A binder for this site on eumetazoan maleylacetoacetate isomerase had to cover nonpolar side chains while accommodating the charges of both signs that lay among them. Burying a nonpolar surface is generally favorable, but stripping water from a charged group is costly unless a suitable partner takes its place.

The target sequence was: MSKPILYSYFRSSCSWRVRTALALKGIDYETHAVNLLKDANLQSEYKELNPMGQVPALVIDGHTLADSLTIMEYLDETRPEPPLFPRNDPFKKALVRQVCQCIAGGIQPLQNLAVLRYLGEDRKAEWGHHFINKGFQNLEKILEGTAGKYCVGDEVTMADLCLVPQVFNANRFKVDMSPFPTISRINETLSHLEAFKASHPTKQPDCPEDLRK

The starting design, a 94-residue minibinder, was: SEADRRIEGASFSNKSEIKDLALDRLKEEFGGELSDKDFEKLEEYILIYFDEFIDSALNEKDFREKKPEFVKILERLLERGERLRREYLAERGR

Computed backbone of the complex, before any changes:
């Protein structure tokens, strides 16, 4: 059985989510780098594999899957340990999905390269800063009601896998994190876990040598 | 070189010019003297470094802080290109 292949760009937030899921589940995989700055995602060869023209895409079990949330749910259903969703608790599962969608549906897409290119260089920095900051105001309130050690209770879930890359992106846009103590605490706690360290953009094979840590 | 001077003279308002200046510097220095694979890798690194240090700058102050880092990392990249060129030419008896 061949190794899974992850089509990834090292600084992609969505790719990072899937790298973390693979690391948590102990799944060995090959990285196929897709350089978004050279539009490798828009080339016909990649679009034939993945019509969405986005990263990540995962080739696993004879299938090609796209969309980071879809990929993570597939991995959790087929390789259930450790779980990324609470088992036999529909309400807590819904809370996990709600936090995921707050980030993946409501915050991160506004920083996609296509959006930033459409806005132009003069406006993209303020745009990214504004919408991450606004989204984090909402997310902080949600987490006040759901958080334990992590985003939803005391176990790592898909919500946590969405959070860490979004905080990284917030820092790139220089968002002041002082109003978001719950987000910051959870991110700090997660940053010490081996899977989140191994999945970090600076540990990836397509990270240039001078940027690696 | 002319590209180096223009990069050092660039302001926040025309920071986007730095990308093409750096790519032109690479092409003029190593064009035809590296494998296609090595040349493309160096181009990829320039795009990533530009994105990290120049394009990400939020204002004039941030740009002034980040531009020197870009210049340093570009110099290291050109040194790597020089080593790759020596290997490429040696393999071809040059």
């Amino acid at each position: 059985m061949s190794k899974p292949i992850l089509y990834s760009y090292f600084r992609s937030s969505c790719s990072w989510r899937v790298r973390t899921a693979l690391a948590l589940k102990g799944i060995d995989y090959e990285t196929h780098a897709v350089n978004l700055l050279k539009d490798a995602n828009l080339q016909s060869e990649y679009k034939e594999l993945n019509p969405m023209g986005q990263v990540p895409a995962l080739v696993i079990d004879g299938h090609t899957l796209a969309d980071s949330l879809t990929i993570m749910e597939y991995l959790d259903e087929t390789r259930p340990e450790p779980p990324l969703f609470p088992r036999n608790d529909p309400f807590k599962k819904a809370l996990v999905r709600q936090v995921c969608q707050c980030i993946a549906g409501g915050i991160q897409p506004l920083q996609n390269l296509a959006v930033l290119r459409y806005l132009g260089e003069d406006r993209k920095a303020e745009w990214g800063h504004h919408f991450i900051n606004k989204g984090f105001q909402n997310l902080e309130k949600i987490l006040e009601g759901t958080a334990g050690k992590y985003c939803v209770g005391d176990e790592v879930t898909m919500a946590d896998l969405c959070l860490v890359p979004q905080v990284f992106n917030a820092n790139r846009f220089k968002v002041d994190m002082s109003p978001f103590p719950t987000i910051s605490r959870i991110n700090e706690t997660l940053s010490h876990l081996e899977a989140f360290k191994a999945s970090h953009p600076t540990k990836q094979p397509d990270c240039p040598e001078d940027l690696r840590k | 070189s002319e590209a180096d001077r223009r990069i050092e003279g660039a302001s926040f308002s025309n920071k986007s010019e730095i990308k093409d200046l750096a790519l032109d510097r690479l092409k003029e220095e190593f064009g035809g003297e590296l494998s296609d694979k090595d040349f493309e890798k160096l181009e990829e690194y320039i795009l990533i470094y530009f994105d990290e240090f120049i394009d990400s700058a939020l204002n004039e102050k941030d740009f002034r802080e980040k531009k020197p880092e870009f210049v340093k990392i570009l110099e290291r990249l050109l040194e790597r290109g020089e080593r790759l060129r020596r290997e490429y030419l040696a393999e071809r008896g040059r």

All structures were predicted, and every verdict on binding was computed from their interfaces rather than measured. The starting binder met the target mainly through its third helix, with support from the fourth. In each round, mutations were made in the best design so far, the incumbent, and were carried forward only if the variant displaced it.

Round 1 combined Y49H and D55Q in the third helix. Binder Tyr49 had rested against target Pro208 and Leu211 and hydrogen-bonded to Asp210, while binder Asp55 had paired with Lys124 near the like-charged Glu121. By the model, the variant was far less likely to bind. No reliable pose emerged, so a loss of ring packing or charge pairing was only a possible explanation.

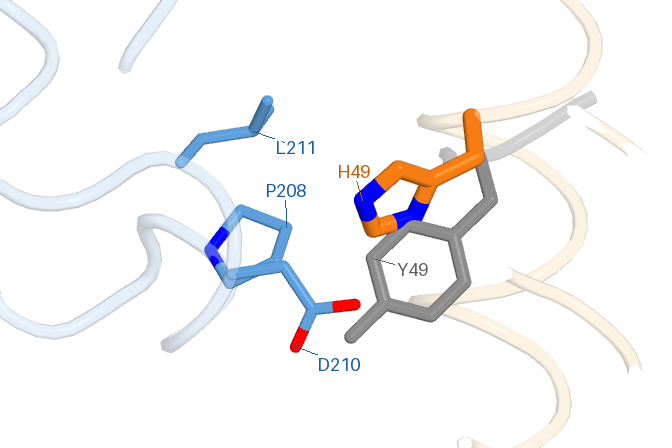
Y49H near target Pro208, Asp210 and Leu211, with the old side chain in gray, the new in orange and target residues in blue. In every panel, a dashed line is a polar contact in that particular model; the text goes by what most predictions agree on, which may be fewer bonds.

Round 2 removed the hydroxyl of the same tyrosine with Y49F, and with E52D shortened the acid that paired with target Arg11. Predicted binding became much less likely. Phe49 retained its packing and Asp52 bridged to both Arg11 and Arg172, but the hydrogen bond to Asp210 disappeared. Binder Phe53 also left Leu211, and binder Ile73 and Arg76 left Asp210. The hydroxyl may have steadied this end of the interface, although its effect was not isolated.

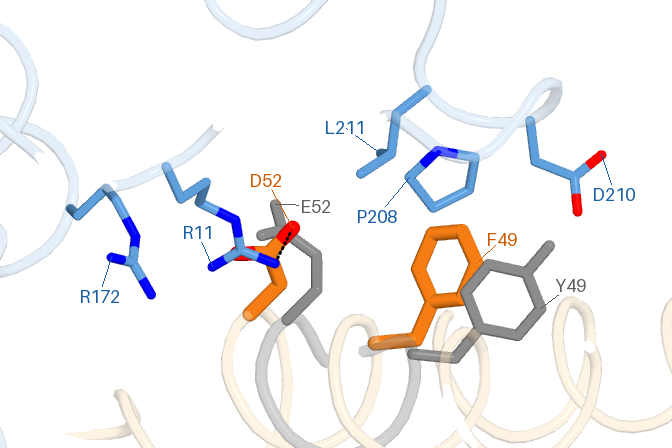
Y49F and E52D with target Arg11, Arg172, Pro208, Asp210 and Leu211.

In round 3, E52K reversed the charge facing target Arg11, and K66E reversed a fourth-helix charge lying near target Lys174. The model judged this variant far less likely to bind and could not place it with confidence. Repulsion between the new lysine and Arg11 plausibly outweighed any benefit near Lys174.

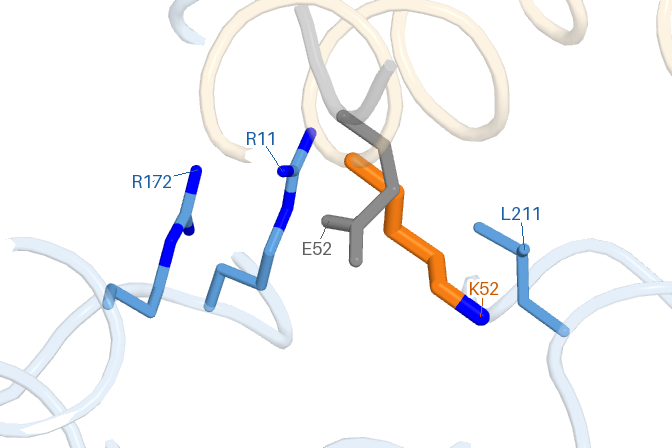
E52K, laid onto the earlier design's pose, with target Arg11, Arg172 and Leu211.

Round 4 introduced A3L in the first helix and F50Y in the third, where neither original residue had a lasting contact with the target. The computed likelihood of binding was essentially unchanged, and the incumbent stayed. Neither replacement engaged the target, which fitted the neutral result, although binder Ile48 lost contact with Leu37.

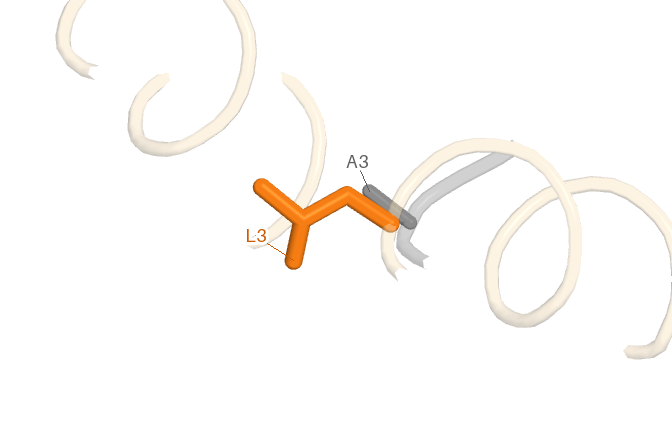
A3L, with no target residue close enough to be drawn.

The mutations of round 5 were L47Q and L58K. Binder Leu47 had lain against target Leu37 and Lys38, and Leu58, in the loop after the third helix, against Ala125 and Lys174. Binding was predicted to be less likely. The binder adopted a different pose in which neither new residue held a contact, suggesting that one or both leucines had helped to seat it through nonpolar packing.

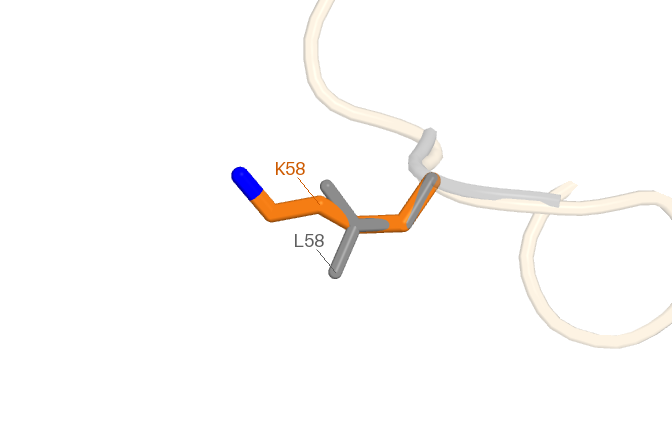
L58K, with the old binder laid onto the new pose and no target residue close enough to be drawn.

Round 6 made E44Y, Y45F and E52Q, replacing third-helix residues that had contacted target Lys38, Pro208 and Arg11, respectively. The result was less likely to bind, according to the model. Tyr44 reached Asn35 and Asp206, hydrogen-bonding to the latter's backbone, and Phe45 stayed on Pro208, but binder Ile48 lost Leu37. Gln52 offered Arg11 a neutral hydrogen bond in place of a salt bridge, an exchange that may have cost more than the new contacts repaid.

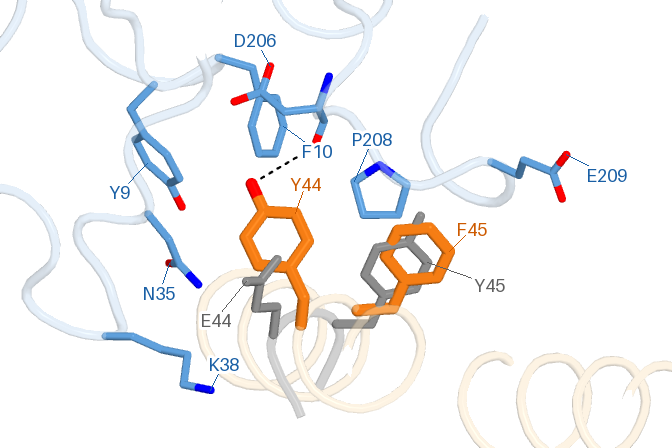
E44Y and Y45F amid target residues including Asn35, Lys38, Asp206 and Pro208.

Round 7 altered the second helix with K15A and S16G. Lys15 had no persistent partner, and Ser16 only grazed target Glu121. The model found the variant more likely to bind, and it became the incumbent. Both new residues merely brushed Glu121, but contacts shifted elsewhere. Binder Phe12 met Asp122, binder Lys19 paired with Glu121, and binder Tyr45 hydrogen-bonded to the backbone of Glu209, while binder Glu44, Ile48 and Tyr49 gave up packing against Lys38, Leu37 and Pro208, respectively. Smaller side chains perhaps let the second helix settle closer to the target.

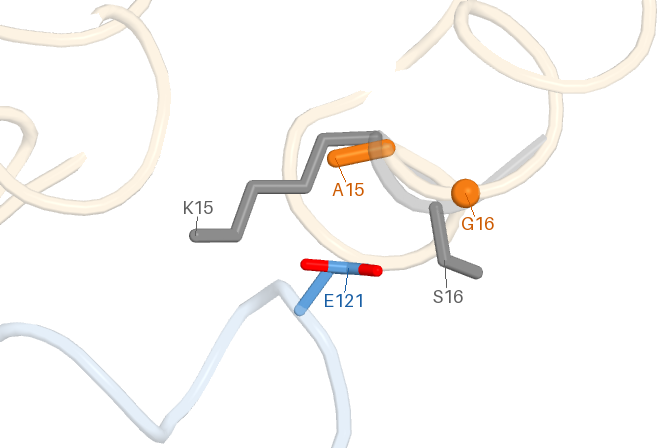
K15A and S16G near target Glu121, with the old binder laid onto the new pose.

Round 8 applied F12V, F50H and A57Y to this new incumbent. The binder's loop residue Phe12 had contacted target Asp122, Phe50 had come to lie against Glu121, and Ala57 had skimmed Ala125. The modelled chance of binding fell sharply, and no dependable pose remained. Loss of either phenyl ring or crowding by the tyrosine could have been responsible.

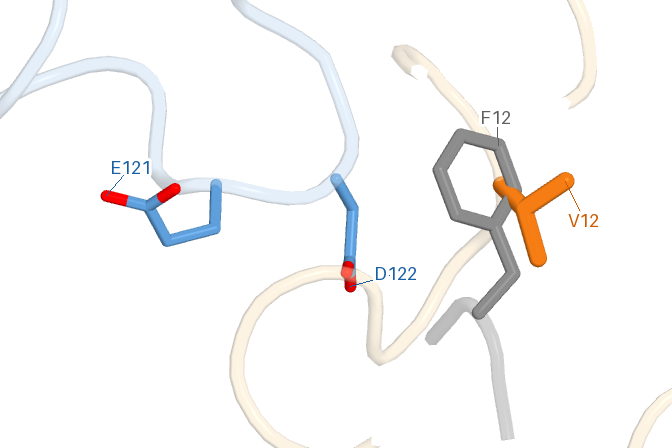
F12V beside target Glu121 and Asp122.

In round 9, K19H and F50H changed two partners of target Glu121, the lysine that formed a salt bridge with it and the ring that lay against it. This variant, too, was much less likely to bind in the model, and its placement was uncertain. Histidine, mostly uncharged at neutral pH yet more polar than phenylalanine, may have served neither role well.

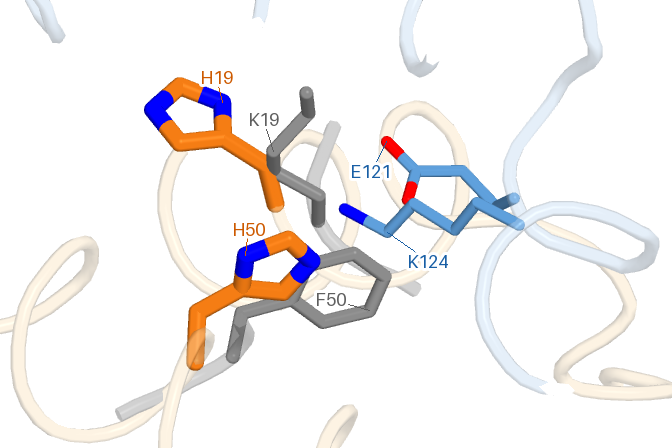
K19H and F50H, laid onto the earlier design's pose, with target Glu121 and Lys124.

Round 10 tested E44K and Y45N. Binder Glu44 had hydrogen-bonded to target Asn35, while Tyr45 had packed against Pro208 and Asp210 and bonded to the backbone of Glu209 and Asp210. The prediction made binding far less likely and gave no trustworthy arrangement. Asparagine was probably too short to do the tyrosine's work, and the lysine may have been repelled by target Lys38.

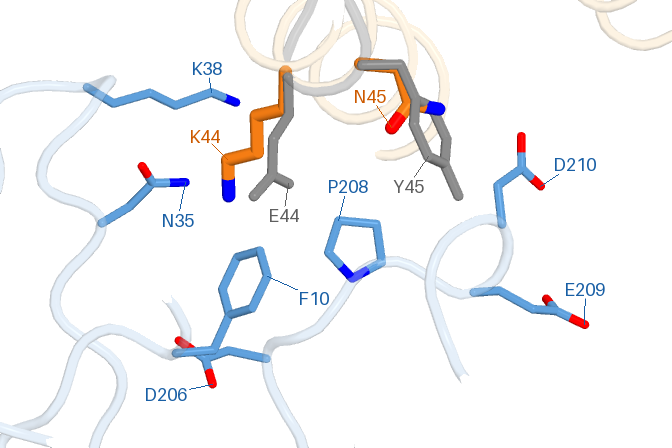
E44K and Y45N, laid onto the earlier design's pose, with target residues including Asn35, Lys38, Pro208, Glu209 and Asp210.

Round 11 brought together D51W, A57I and L58V. In the incumbent, Asp51 paired with target Lys124 close to Glu121, Ala57 lightly touched Ala125, and Leu58 covered Ala125 and His129. Computed binding was far less likely, again without a credible pose. Replacing a paired acid with a bulky indole was one possible cause, and placing two β-branched residues in the loop was another.

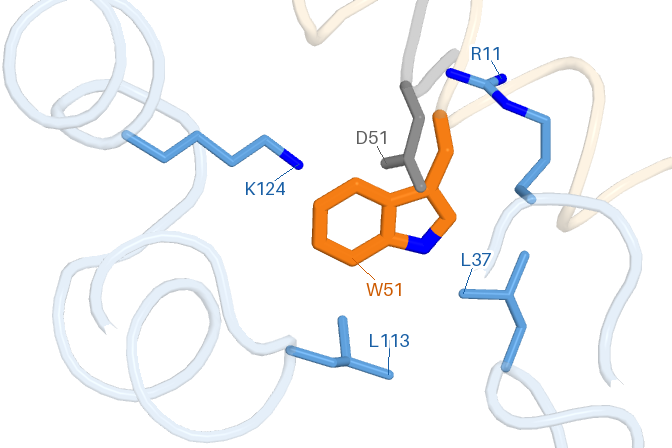
D51W with target Arg11, Leu37, Leu113 and Lys124.

Round 12 paired I48L with R80N. Binder Ile48 had nestled against target Phe10, Pro208 and Leu211, and Arg80, in the fourth helix, had formed a salt bridge with Asp210. The model rated the variant less likely to bind. Leu48 kept Phe10 and Pro208 but traded Leu211 for Arg11 and Leu37, while Asn80 found no stable partner. Either the redirected packing or the missing charge could have explained the decline.

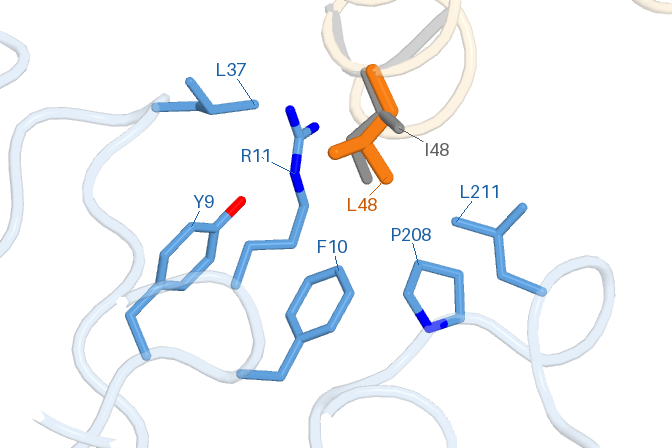
I48L among target Tyr9, Phe10, Arg11, Leu37, Pro208 and Leu211.

In round 13, E52D and A57S replaced residues that by then made only glancing contact with target Arg11 and Ala125, respectively. Binding became more likely by the model, and both mutations were kept. Asp52 formed a salt bridge with Arg11, Ser57 remained marginal, and binder Asp62 paired with Lys174. The shorter acid apparently suited this pose. Its presence here also pointed to Y49F as the liability in round 2, although the two backgrounds differed.

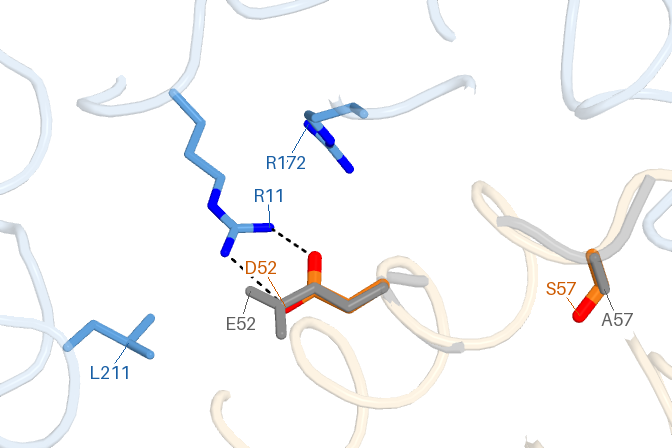
E52D and A57S with target Arg11, Arg172 and Leu211.

Round 14 changed three acids of the third helix through E44N, D51E and D55S. Glu44 had bonded to target Asn35, Asp51 had paired with Lys124, and Asp55 had bridged Lys124 and Arg172 while touching Phe173. Predicted to be more likely to bind, this variant took over as incumbent. Asn44 preserved the hydrogen bond, Glu51 kept Lys124 and reached Leu37 despite remaining near Glu121, and Ser55 stayed on Phe173. The salt bridges of binder residues 19, 55 and 62 were lost. Added packing and a lower cost of desolvating acids may have more than compensated.

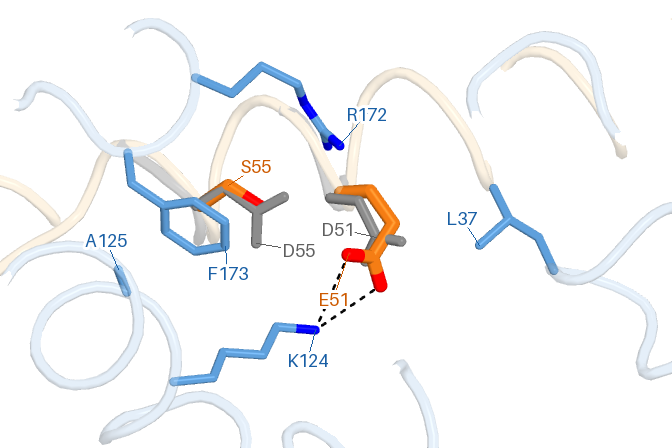
D51E and D55S with target Leu37, Lys124, Ala125, Arg172 and Phe173.

Round 15 combined E40R, at a third-helix position that just reached target Lys38, with I48L, at the contact with Phe10, Pro208 and Leu211. The modelled likelihood of binding declined. Arg40 made a backbone hydrogen bond with Lys38 and binder Lys19 regained Glu121, but Leu48 again exchanged Leu211 for Arg11 and Leu37. The repetition suggested that isoleucine's shape mattered, though I48L was never tested alone.

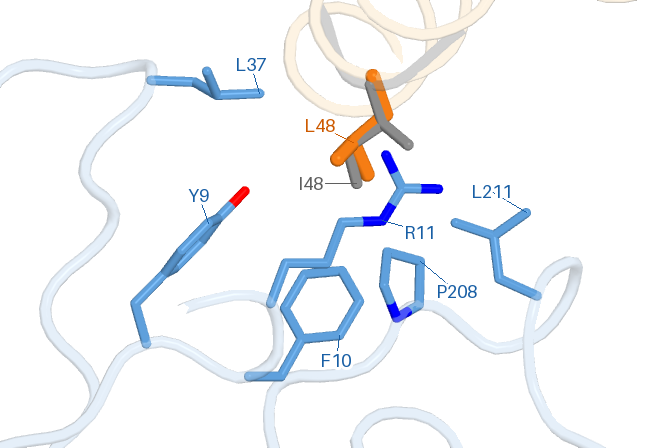
I48L with target Tyr9, Phe10, Arg11, Leu37, Pro208 and Leu211.

Round 16 made E40P at the same position beside target Lys38, and F50V at the ring resting against Glu121. The variant was far less likely to bind, by the model. Pro40 had a backbone hydrogen bond with Lys38, Val50 no longer held the target, and binder Glu51 gained a salt bridge to Arg172 while losing Leu37. Valine probably lacked the necessary reach, and proline may also have disturbed the helix.

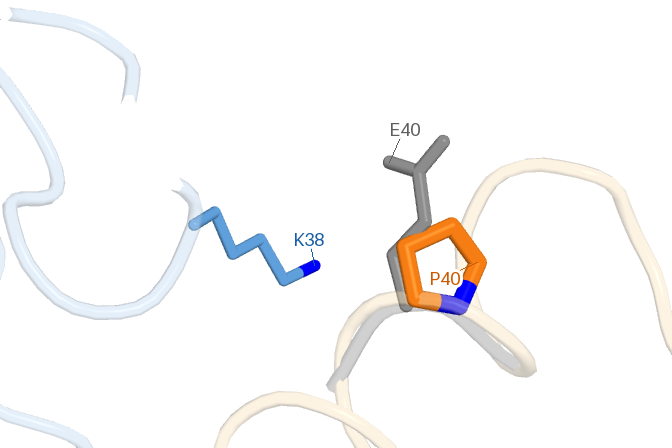
E40P beside target Lys38.

Round 17 introduced F12N, I48Y and R80H. Binder Phe12 had contacted target Asp122, Ile48 the nonpolar patch around Phe10, and Arg80 the carboxylate of Asp210. A large drop in the predicted likelihood of binding followed. Asn12 still met Asp122, but Tyr48 exchanged Pro208 for Arg11, and His80 was disengaged. New salt bridges from binder Lys19 and Lys41 to Glu121 and Glu209 apparently could not offset these changes.

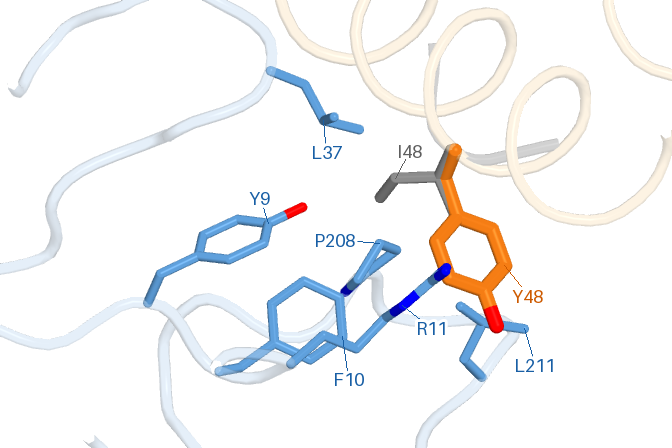
I48Y among target Tyr9, Phe10, Arg11, Leu37, Pro208 and Leu211.

Round 18 comprised S13N, Y45I and L58Y. The binder's loop residue Ser13 had grazed target Asp122, Tyr45 had supplied packing and hydrogen bonds across Pro208 to Asp210, and Leu58 had covered Ala125 and His129. In the model, binding was less likely. Asn13 remained peripheral and Tyr58 added contact with Glu126, whereas Ile45 retained the packing without the hydrogen bonds, whose loss was the most evident candidate for the cause.

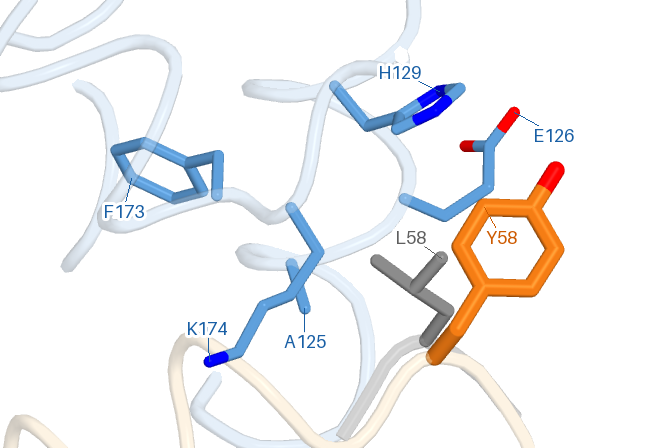
L58Y with target Ala125, Glu126, His129, Phe173 and Lys174.

The best design overall was therefore the incumbent from round 14, carrying K15A, S16G, E44N, D51E, E52D, D55S and A57S. Its interface was confidently predicted, and by the model it was far more likely to bind than the starting design.

Its sequence was: SEADRRIEGASFSNAGEIKDLALDRLKEEFGGELSDKDFEKLENYILIYFEDFISSSLNEKDFREKKPEFVKILERLLERGERLRREYLAERGR

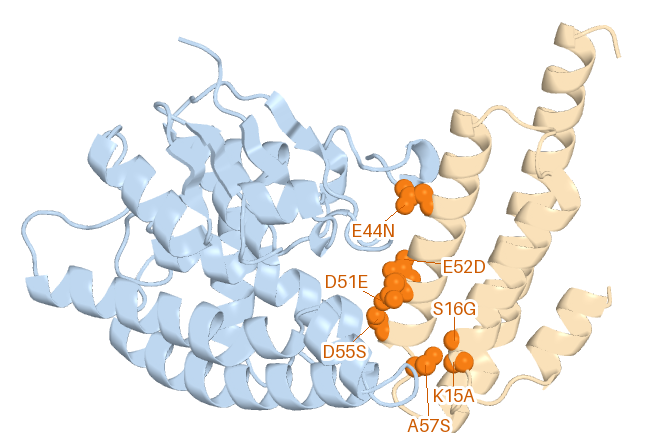
The whole final complex, with the target in pale blue, the binder in pale orange and side chains that differ from the start as orange spheres.

Because mutations always came in groups, the preferences of individual positions remained inferences. The predictions favored a third helix with a closely fitted nonpolar face: Leu47 against target Leu37 and Lys38, Ile48 against Phe10, Pro208 and Leu211, and an aromatic ring at position 50 against Glu121. They favored tyrosine at binder position 49, over Leu211, and at position 45, where it both covered Pro208 and hydrogen-bonded to Glu209 and Asp210. In the binder's loops, Phe12 and Leu58 extended the packing to Asp122 and to Ala125 and His129.

Around this core, the model preferred selective charge pairing, with binder Glu51 facing Lys124, Asp52 facing Arg11 and Arg172, and Arg80 facing Asp210. Small residues suited binder positions 15 and 16, and neutral polar ones sufficed at 44 and 55. The predictions argued against removing or reversing the charge at 52, replacing either tyrosine, reshaping Ile48, or making the nonpolar contact residues smaller or more polar, even when salt bridges were gained elsewhere.